The target is a bacterial helix-turn-helix domain-containing protein, or possibly one domain of it.

Target sequence: MKKYIESEKLELKEKYTDIICKEIVSFLNGNGGTILIGVRDDGTVLGVDKIDETLRKISDIITTQIEPNPQDEISSELKFEEGKTIIILNINKGRKHIYCQKKYGFSSHGCTIRIGTTCKEMTIEQIKIRYEKKFIDT

Starting minibinder: GLTDEEYKRILRGYFERLNEYERRIKNTKSEEERKRLKEEFAEVFKGLFKILMAFEKAVEEEERKRNQ

Folding the sequences together gives this model.
């Protein structure tokens, strides 16, 4: 049986790539979850070769590439697994109403949500509902 | 700053316009028209996003003052 299996709350990444920003945003807008870096999608533990560099890249995207800033919702930690080090990103459900990637400007392409094990652009109705109870009819 | 009623009115307008664009984009069969509608959607969405961020900032500032 595989030790690590992708699910609604767990995303596996073999290595750091820029797609991780999309995954973070999608968990923030969704129900939160965990990203494991250094684990292949079949559950194989590969580890992360350049830990410090990878942690810096992650910190950079969290503080500069996501609006609003989600740093209070995200924690990282290291885990020794099978003689290798993997990175664990824990991501809470975001406290703000919506999070988006900055690299698309202010377009909806950057406002994604995780549904099941995939990330999809949020619809306008999904965004509207988040504000509906607070201001739309008061 | 904008009042709650002003935010509500502005946001409702943006959401109504964007919902209409979504429907038109989904229903059009012309790739030319779809591309044009997506460009218009993007401009309106940019305006919405700026208002939403201003709203989030206003809520955050109010909470900070209440906690002093």
């Amino acid at each position: 049986m595989k030790k690590y299996i992708e699910s609604e709350k767990l995303e596996l990444k073999e290595k750091y790539t820029d797609i991780i920003c999309k995954e973070i945003v999608s968990f923030l807008n969704g129900n939160g979850g965990t990203i494991l870096i250094g684990v292949r999608d079949d559950g194989t533990v590969l580890g992360v070769d350049k830990i410090d560099e990878t942690l810096r890249k992650i910190s950079d995207i969290i503080t500069t590439q996501i609006e609003p800033n989600p740093q209070d919702e995200i924690s990282s930690e290291l885990k020794f697994e099978e003689g290798k080090t993997i990175i664990i990103l824990n991501i809470n459900k975001g406290r703000k109403h919506i999070y988006c990637q900055k690299k698309y400007g202010f377009s909806s392409h950057g406002c994604t949500i995780r549904i099941g094990t995939t990330c999809k652009e949020m619809t306008i109705e999904q965004i509207k509902i988040r504000y509906e109870k607070k201001f739309i009819d008061t | 700053g904008l009042t709650d009623e002003e935010y509500k009115r502005i946001l409702r307008g943006y959401f109504e316009r964007l919902n209409e664009y979504e429907r038109r984009i989904k229903n059009t069969k012309s790739e030319e028209e779809r591309k044009r509608l997506k460009e218009e959607f993007a401009e309106v969405f940019k305006g919405l996003f700026k208002i939403l961020m201003a709203f989030e900032k206003a809520v955050e500032e109010e909470e900070r003052k209440r906690n002093q």

Every structure and every effect on binding described here is computed, not measured.

Round 1. The binder's L18, on its first helix, rests against the target's I124. What happens with L18I?

Result: A large predicted loss, with no reliable placement of the binder. Isoleucine branches closer to the backbone than leucine, which may spoil the fit or strain the helix.

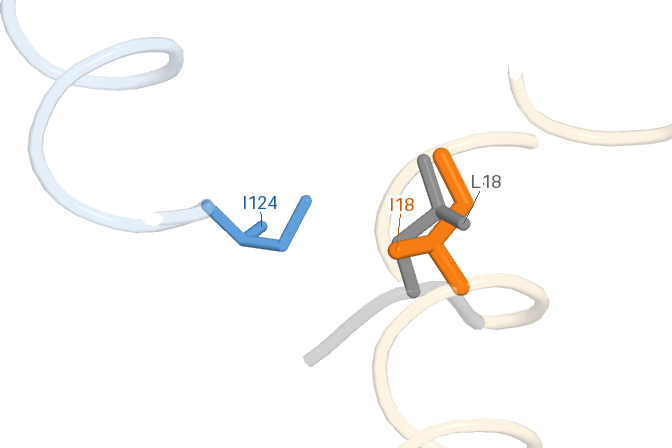
L18I beside target I124, with the old side chain gray, the new one orange and target residues blue. Each close-up shows one of several predicted models, with close polar atoms joined by dashes; a bond that most other predictions lack is treated as absent in the text.

Round 2. F45, on the binder's second helix, nestles among target F106, S107, S108, C111, I124 and I127. How does F45H fare?

Result: It is a much poorer predicted binder, and its position is uncertain. Histidine keeps a ring, but a smaller, more polar one that probably suits this largely hydrophobic patch badly.

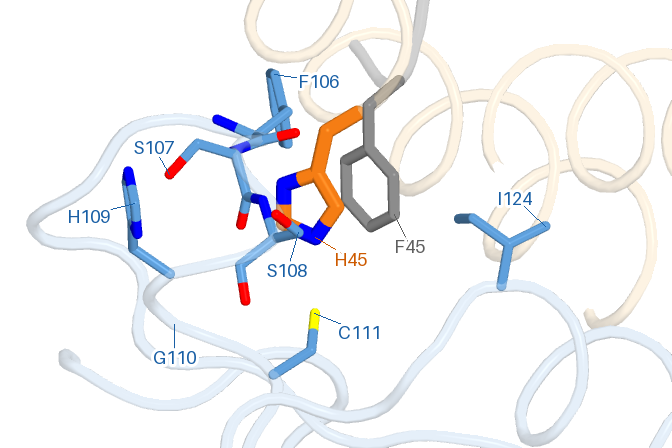
F45H laid onto the earlier design's pose, near target F106, C111 and I124.

Round 3. What about F45Q, which offers the same patch a flexible amide?

Result: Another predicted loss, again without a dependable pose. Both polar replacements suggest a preference for a nonpolar side chain, though the contacts don't explain why glutamine costs less.

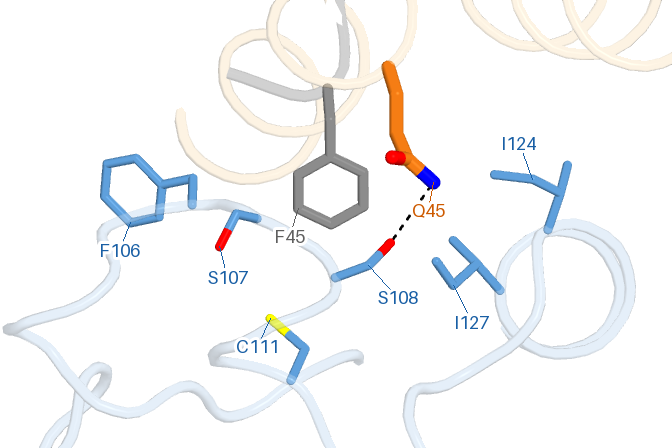
F45Q among target F106, S107, S108, C111, I124 and I127.

Round 4. The binder's D4 grazes target F135 from the first helix, while its F55 lies against target Y131 and F135 from the second. What if D4E and F55M are combined with F45L?

Result: The trio is predicted to be very damaging, and no convincing complex forms. Removing two aromatic rings from the interface is a plausible cause, but the changes can't be judged separately.

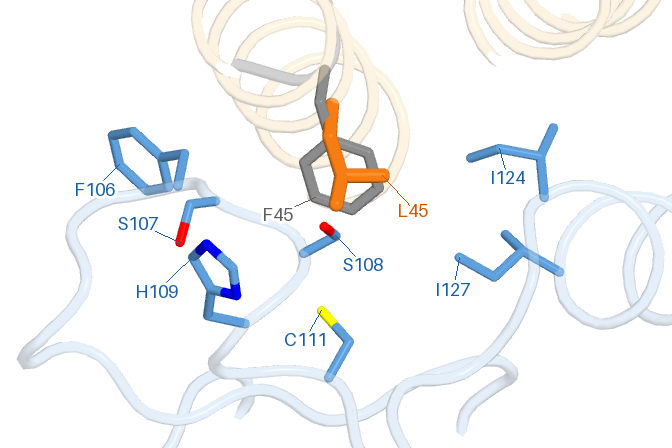
F45L laid onto the earlier design's pose, near target F106, I124 and I127.

Round 5. N19, on the binder's first helix, only brushes target I124 and E125. What does N19F do?

Result: A predicted gain, and this becomes the running best. F19 packs against target I124, E125 and K128, probably covering the isoleucine and the carbon stretches of its charged neighbors. Elsewhere, binder K46 loses touch with target F106, and binder F55 with target F135.

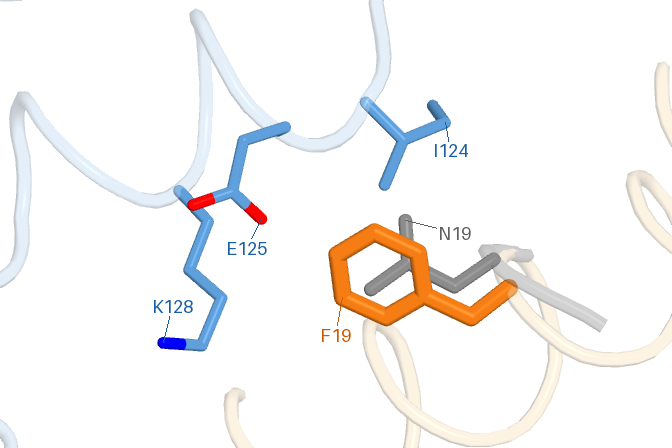
N19F with target I124, E125 and K128.

Round 6. In the running best, D4 has no lasting contact with the target. How does D4E do by itself?

Result: It is a better predicted binder and is carried forward. E4 just reaches target F135, binder F55 regains that residue while leaving target K134, and binder L52 meets target H97. So faint a contact from E4 explains little; glutamate's greater liking for helices may contribute. Round 4's loss now looks more likely to involve its other changes.

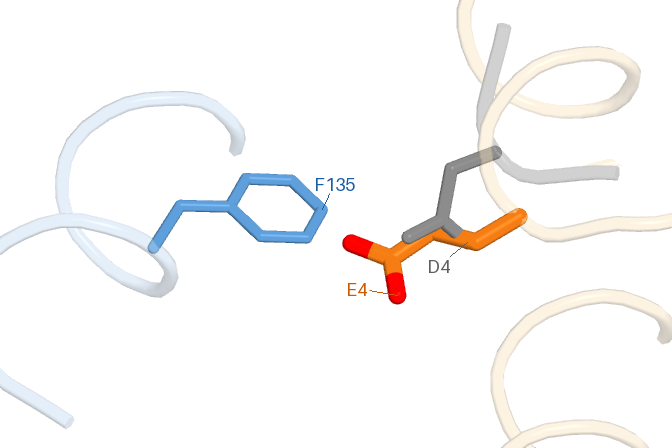
D4E near target F135.

Round 7. Binder L18 touches target I124. On the second helix, binder F49 sits against target E67, I98, C100 and F106, and binder E60 forms a salt bridge with target K96. What comes of L18F, F49Y and E60F together?

Result: A large predicted loss, leaving the binder's placement unclear. Crowding, a buried hydroxyl or the missing charge pair could each be responsible.

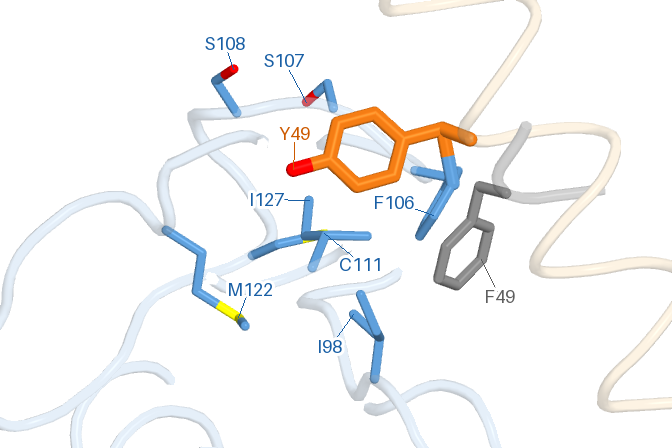
F49Y with target residues including I98, F106, C111 and I127.

Round 8. Along the binder's second helix, F45 fills its hydrophobic patch, L48 skims target I127, and E56 touches target K96 and hydrogen-bonds to target H97. What is the effect of F45Y, L48I and E56R?

Result: This is a far poorer predicted binder, with no trustworthy pose. Arginine may be repelled by target K96, and tyrosine brings a polar group to a greasy site, but no change is isolated.

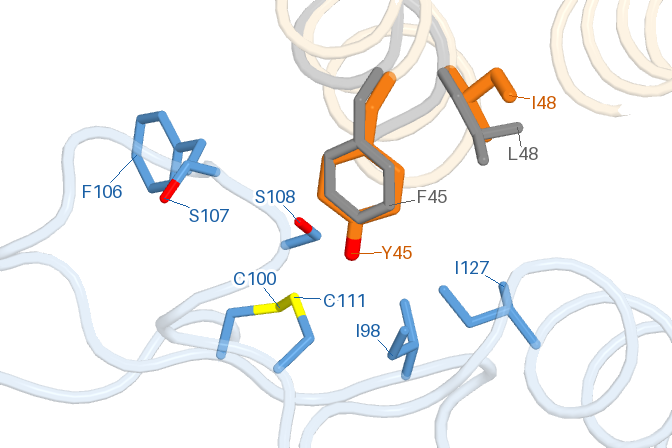
F45Y and L48I laid onto the earlier design's pose, near target I98, F106 and I127.

Round 9. K57, on the binder's second helix, makes no persistent target contact. Does reversing its charge with K57E matter?

Result: It is predicted to be damaging. E57 stays clear of the target too. Binder E56 gains a hydrogen bond to target Y131, while binder F15 and L52 lose target Y131 and H97, respectively. The effect seems indirect, and its cause is unclear.

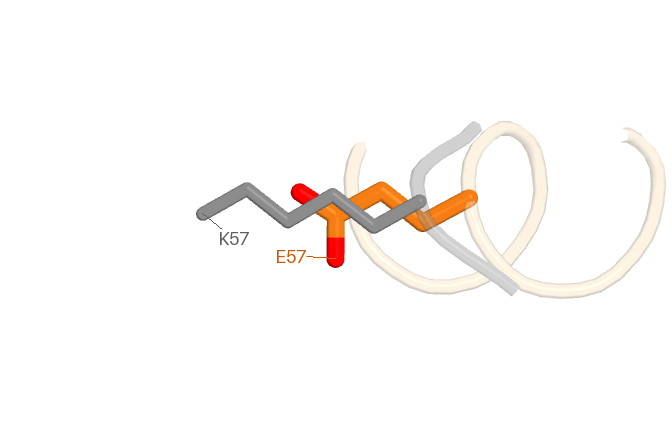
K57E, with no target residue close enough to draw.

Round 10. F41, on the binder's second helix, leans on target I124. What happens when F41Y adds a hydroxyl?

Result: A predicted loss. Y41 still touches target I124, so the contacts offer no explanation. Perhaps the hydroxyl is partly shielded from water without finding a partner.

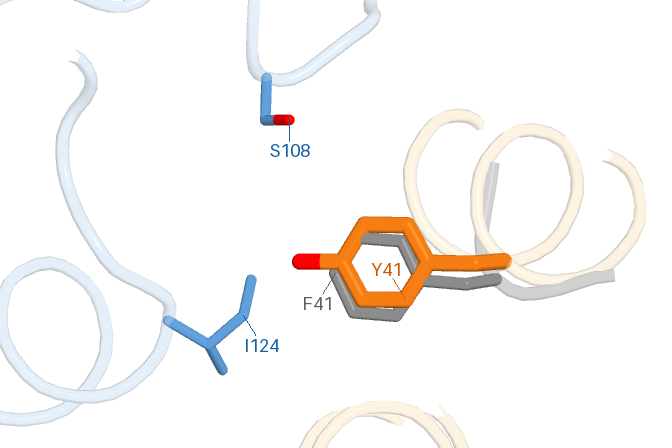
F41Y beside target S108 and I124.

Round 11. Binder F49 contacts target E67, I98, C100 and F106, whereas binder N27 (first helix) and I51 (second) make no steady contact. How do N27E, F49M and I51T fare?

Result: The set is predicted to be advantageous, and all three join the running best. M49 lies against target I98, C100, F106 and C111, and binder K50 and M53 now reach target F106. Flexible methionine may let the helix settle more snugly, although E27 and T51, still off the interface, could share the credit.

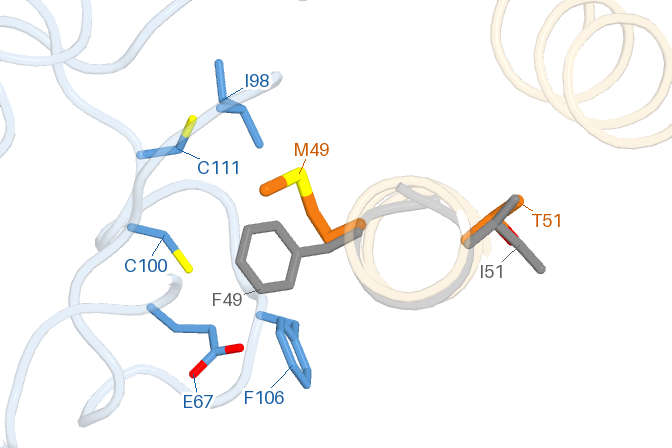
F49M and I51T with target E67, I98, C100, F106 and C111.

Round 12. L11, on the binder's first helix, meets the ring of target Y131. What does shortening it with L11V do?

Result: It is predicted to be tolerated, with essentially no change, so the running best keeps L11. V11 still touches target Y131, suggesting that a smaller hydrophobic group suffices.

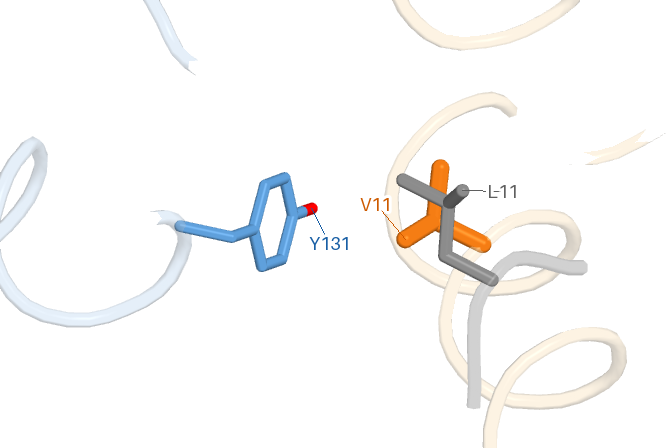
L11V next to target Y131.

Round 13. Binder E56 rests against target K96 and H97, hydrogen-bonding to the latter. What if E56D trims it by one carbon?

Result: A predicted gain, and the change stays. D56 keeps those contacts and restores a hydrogen bond to the backbone of target H97, seen in earlier designs. Binder M49 also picks up target I127, and binder M53 target I98. The shorter acid may draw the helix closer.

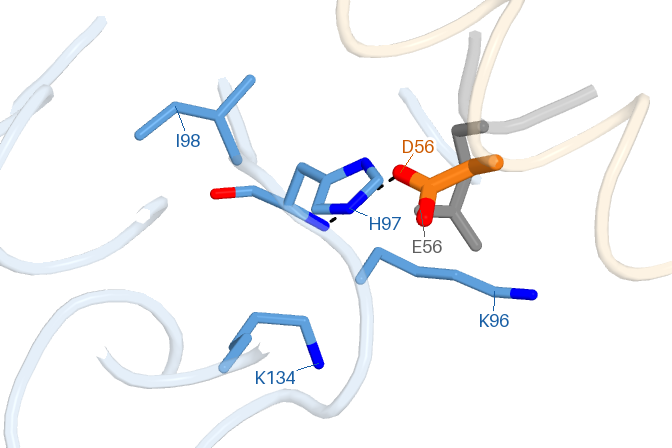
E56D with target K96, H97, I98 and K134.

Round 14. On the binder's first helix, G13 has no regular partner, while F15 spans target I124, I127, K128 and Y131. On the second, M53 touches target E67, I98 and F106. What follows from G13R, F15L and M53N?

Result: The variant is a much poorer predicted binder. R13 finds no partner, L15 retains only target K128 and Y131, and N53 hydrogen-bonds to target E67 but leaves I98. Binder M49 and L52 also shed contacts. Thinner hydrophobic packing is the likely problem, though the blame can't be divided.

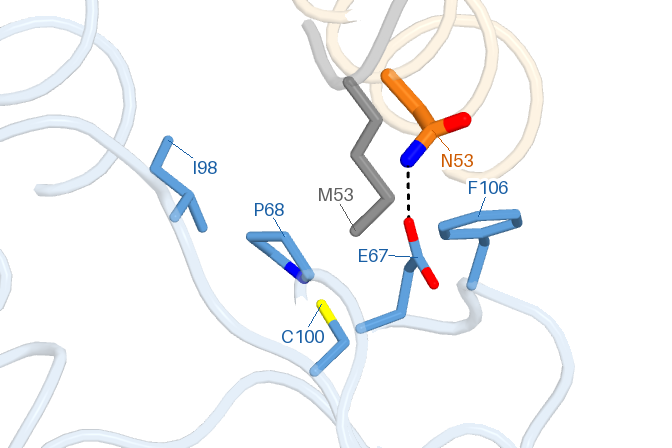
M53N among target E67, P68, I98, C100 and F106.

Round 15. How about F15Y alone, putting a hydroxyl on the ring that spans target I124, I127, K128 and Y131?

Result: A predicted loss. Y15 gives up target I124 and keeps the rest. The ring may shift to accommodate its polar tip.

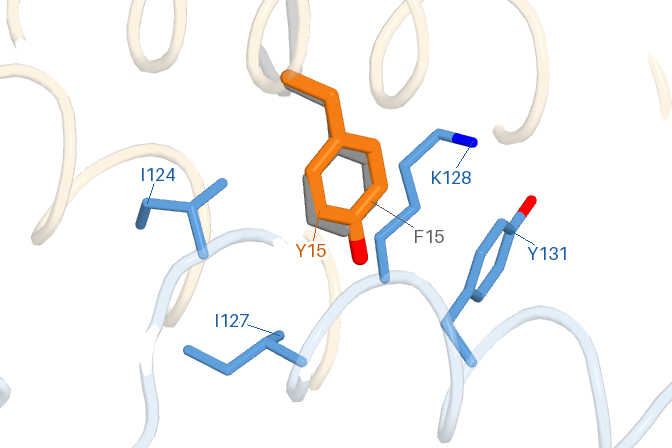
F15Y with target I124, I127, K128 and Y131.

Round 16. Binder L11 still sits against target Y131. What does L11Q bring?

Result: It is predicted to be strongly damaging. Q11 leaves target Y131 and merely grazes F135. Farther away, binder L52 loses its backbone hydrogen bond to target H97, and both it and binder M53 part from target I98. Since valine is tolerated, nonpolar character probably matters more here than length.

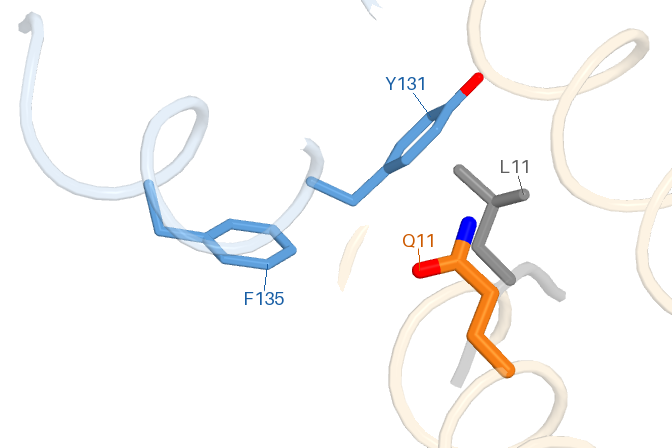
L11Q near target Y131 and F135.

Round 17. On the binder's second helix, V44 has no stable target contact, M53 touches target E67, I98 and F106, and D56 engages target K96 and H97. Where do V44L, M53R and D56E lead?

Result: To a poorer predicted binder. L44 remains off the interface. R53 forms a salt bridge with target E67 and a hydrogen bond to the backbone of target I98, but gives up the packing against I98 and F106. E56 only touches target H97, without hydrogen bonds. The new polar links apparently don't repay these losses, and undoing round 13 may be part of the cost.

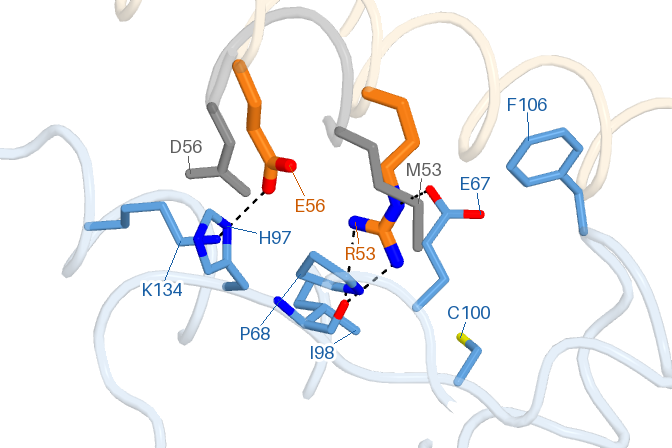
M53R and D56E with target residues including E67, H97, I98 and F106.

The overall best is the design from round 13, a far better predicted binder than the start. It carries D4E, N19F, N27E, F49M, I51T and E56D.

Final sequence: GLTEEEYKRILRGYFERLFEYERRIKETKSEEERKRLKEEFAEVFKGLMKTLMAFDKAVEEEERKRNQ

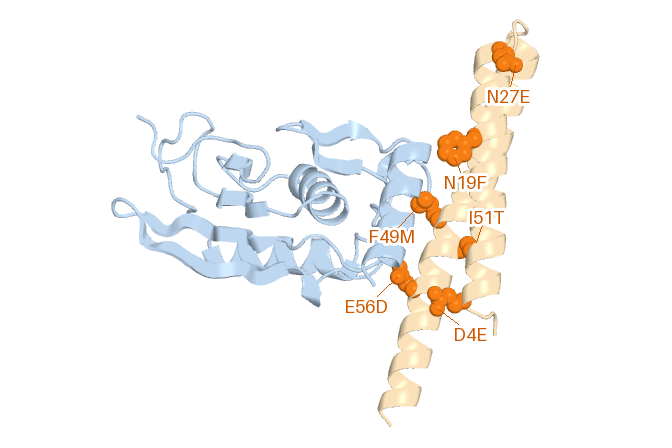
The final complex, with the target pale blue, the binder pale orange and side chains that differ from the start as orange spheres.

For this target, the predictions favor a broad hydrophobic face across both binder helices. Binder F15, L18, F19, F41 and F45 gather around target I124, with F45 also reaching target F106 and I127. Phenylalanine is preferred over the alternatives tried at 15, 19, 41 and 45, and leucine at 18. Binder M49 and M53 cover target I98 and F106, though the case for methionine rests on combined changes. Target Y131 favors a nonpolar partner at binder position 11, either leucine or valine, and is also covered by binder L52 and F55.

At the polar end, the predictions favor acids facing target K96 and H97: a short aspartate at binder position 56 for hydrogen bonds, with binder E60 supplying a salt bridge. They argue against polar replacements at binder positions 11 and 45, added hydroxyls at 15 and 41, isoleucine at 18 and charge reversal at 57. Variants that trade hydrophobic packing at 53 for new polar contacts, alongside other changes, are also poorer predicted binders.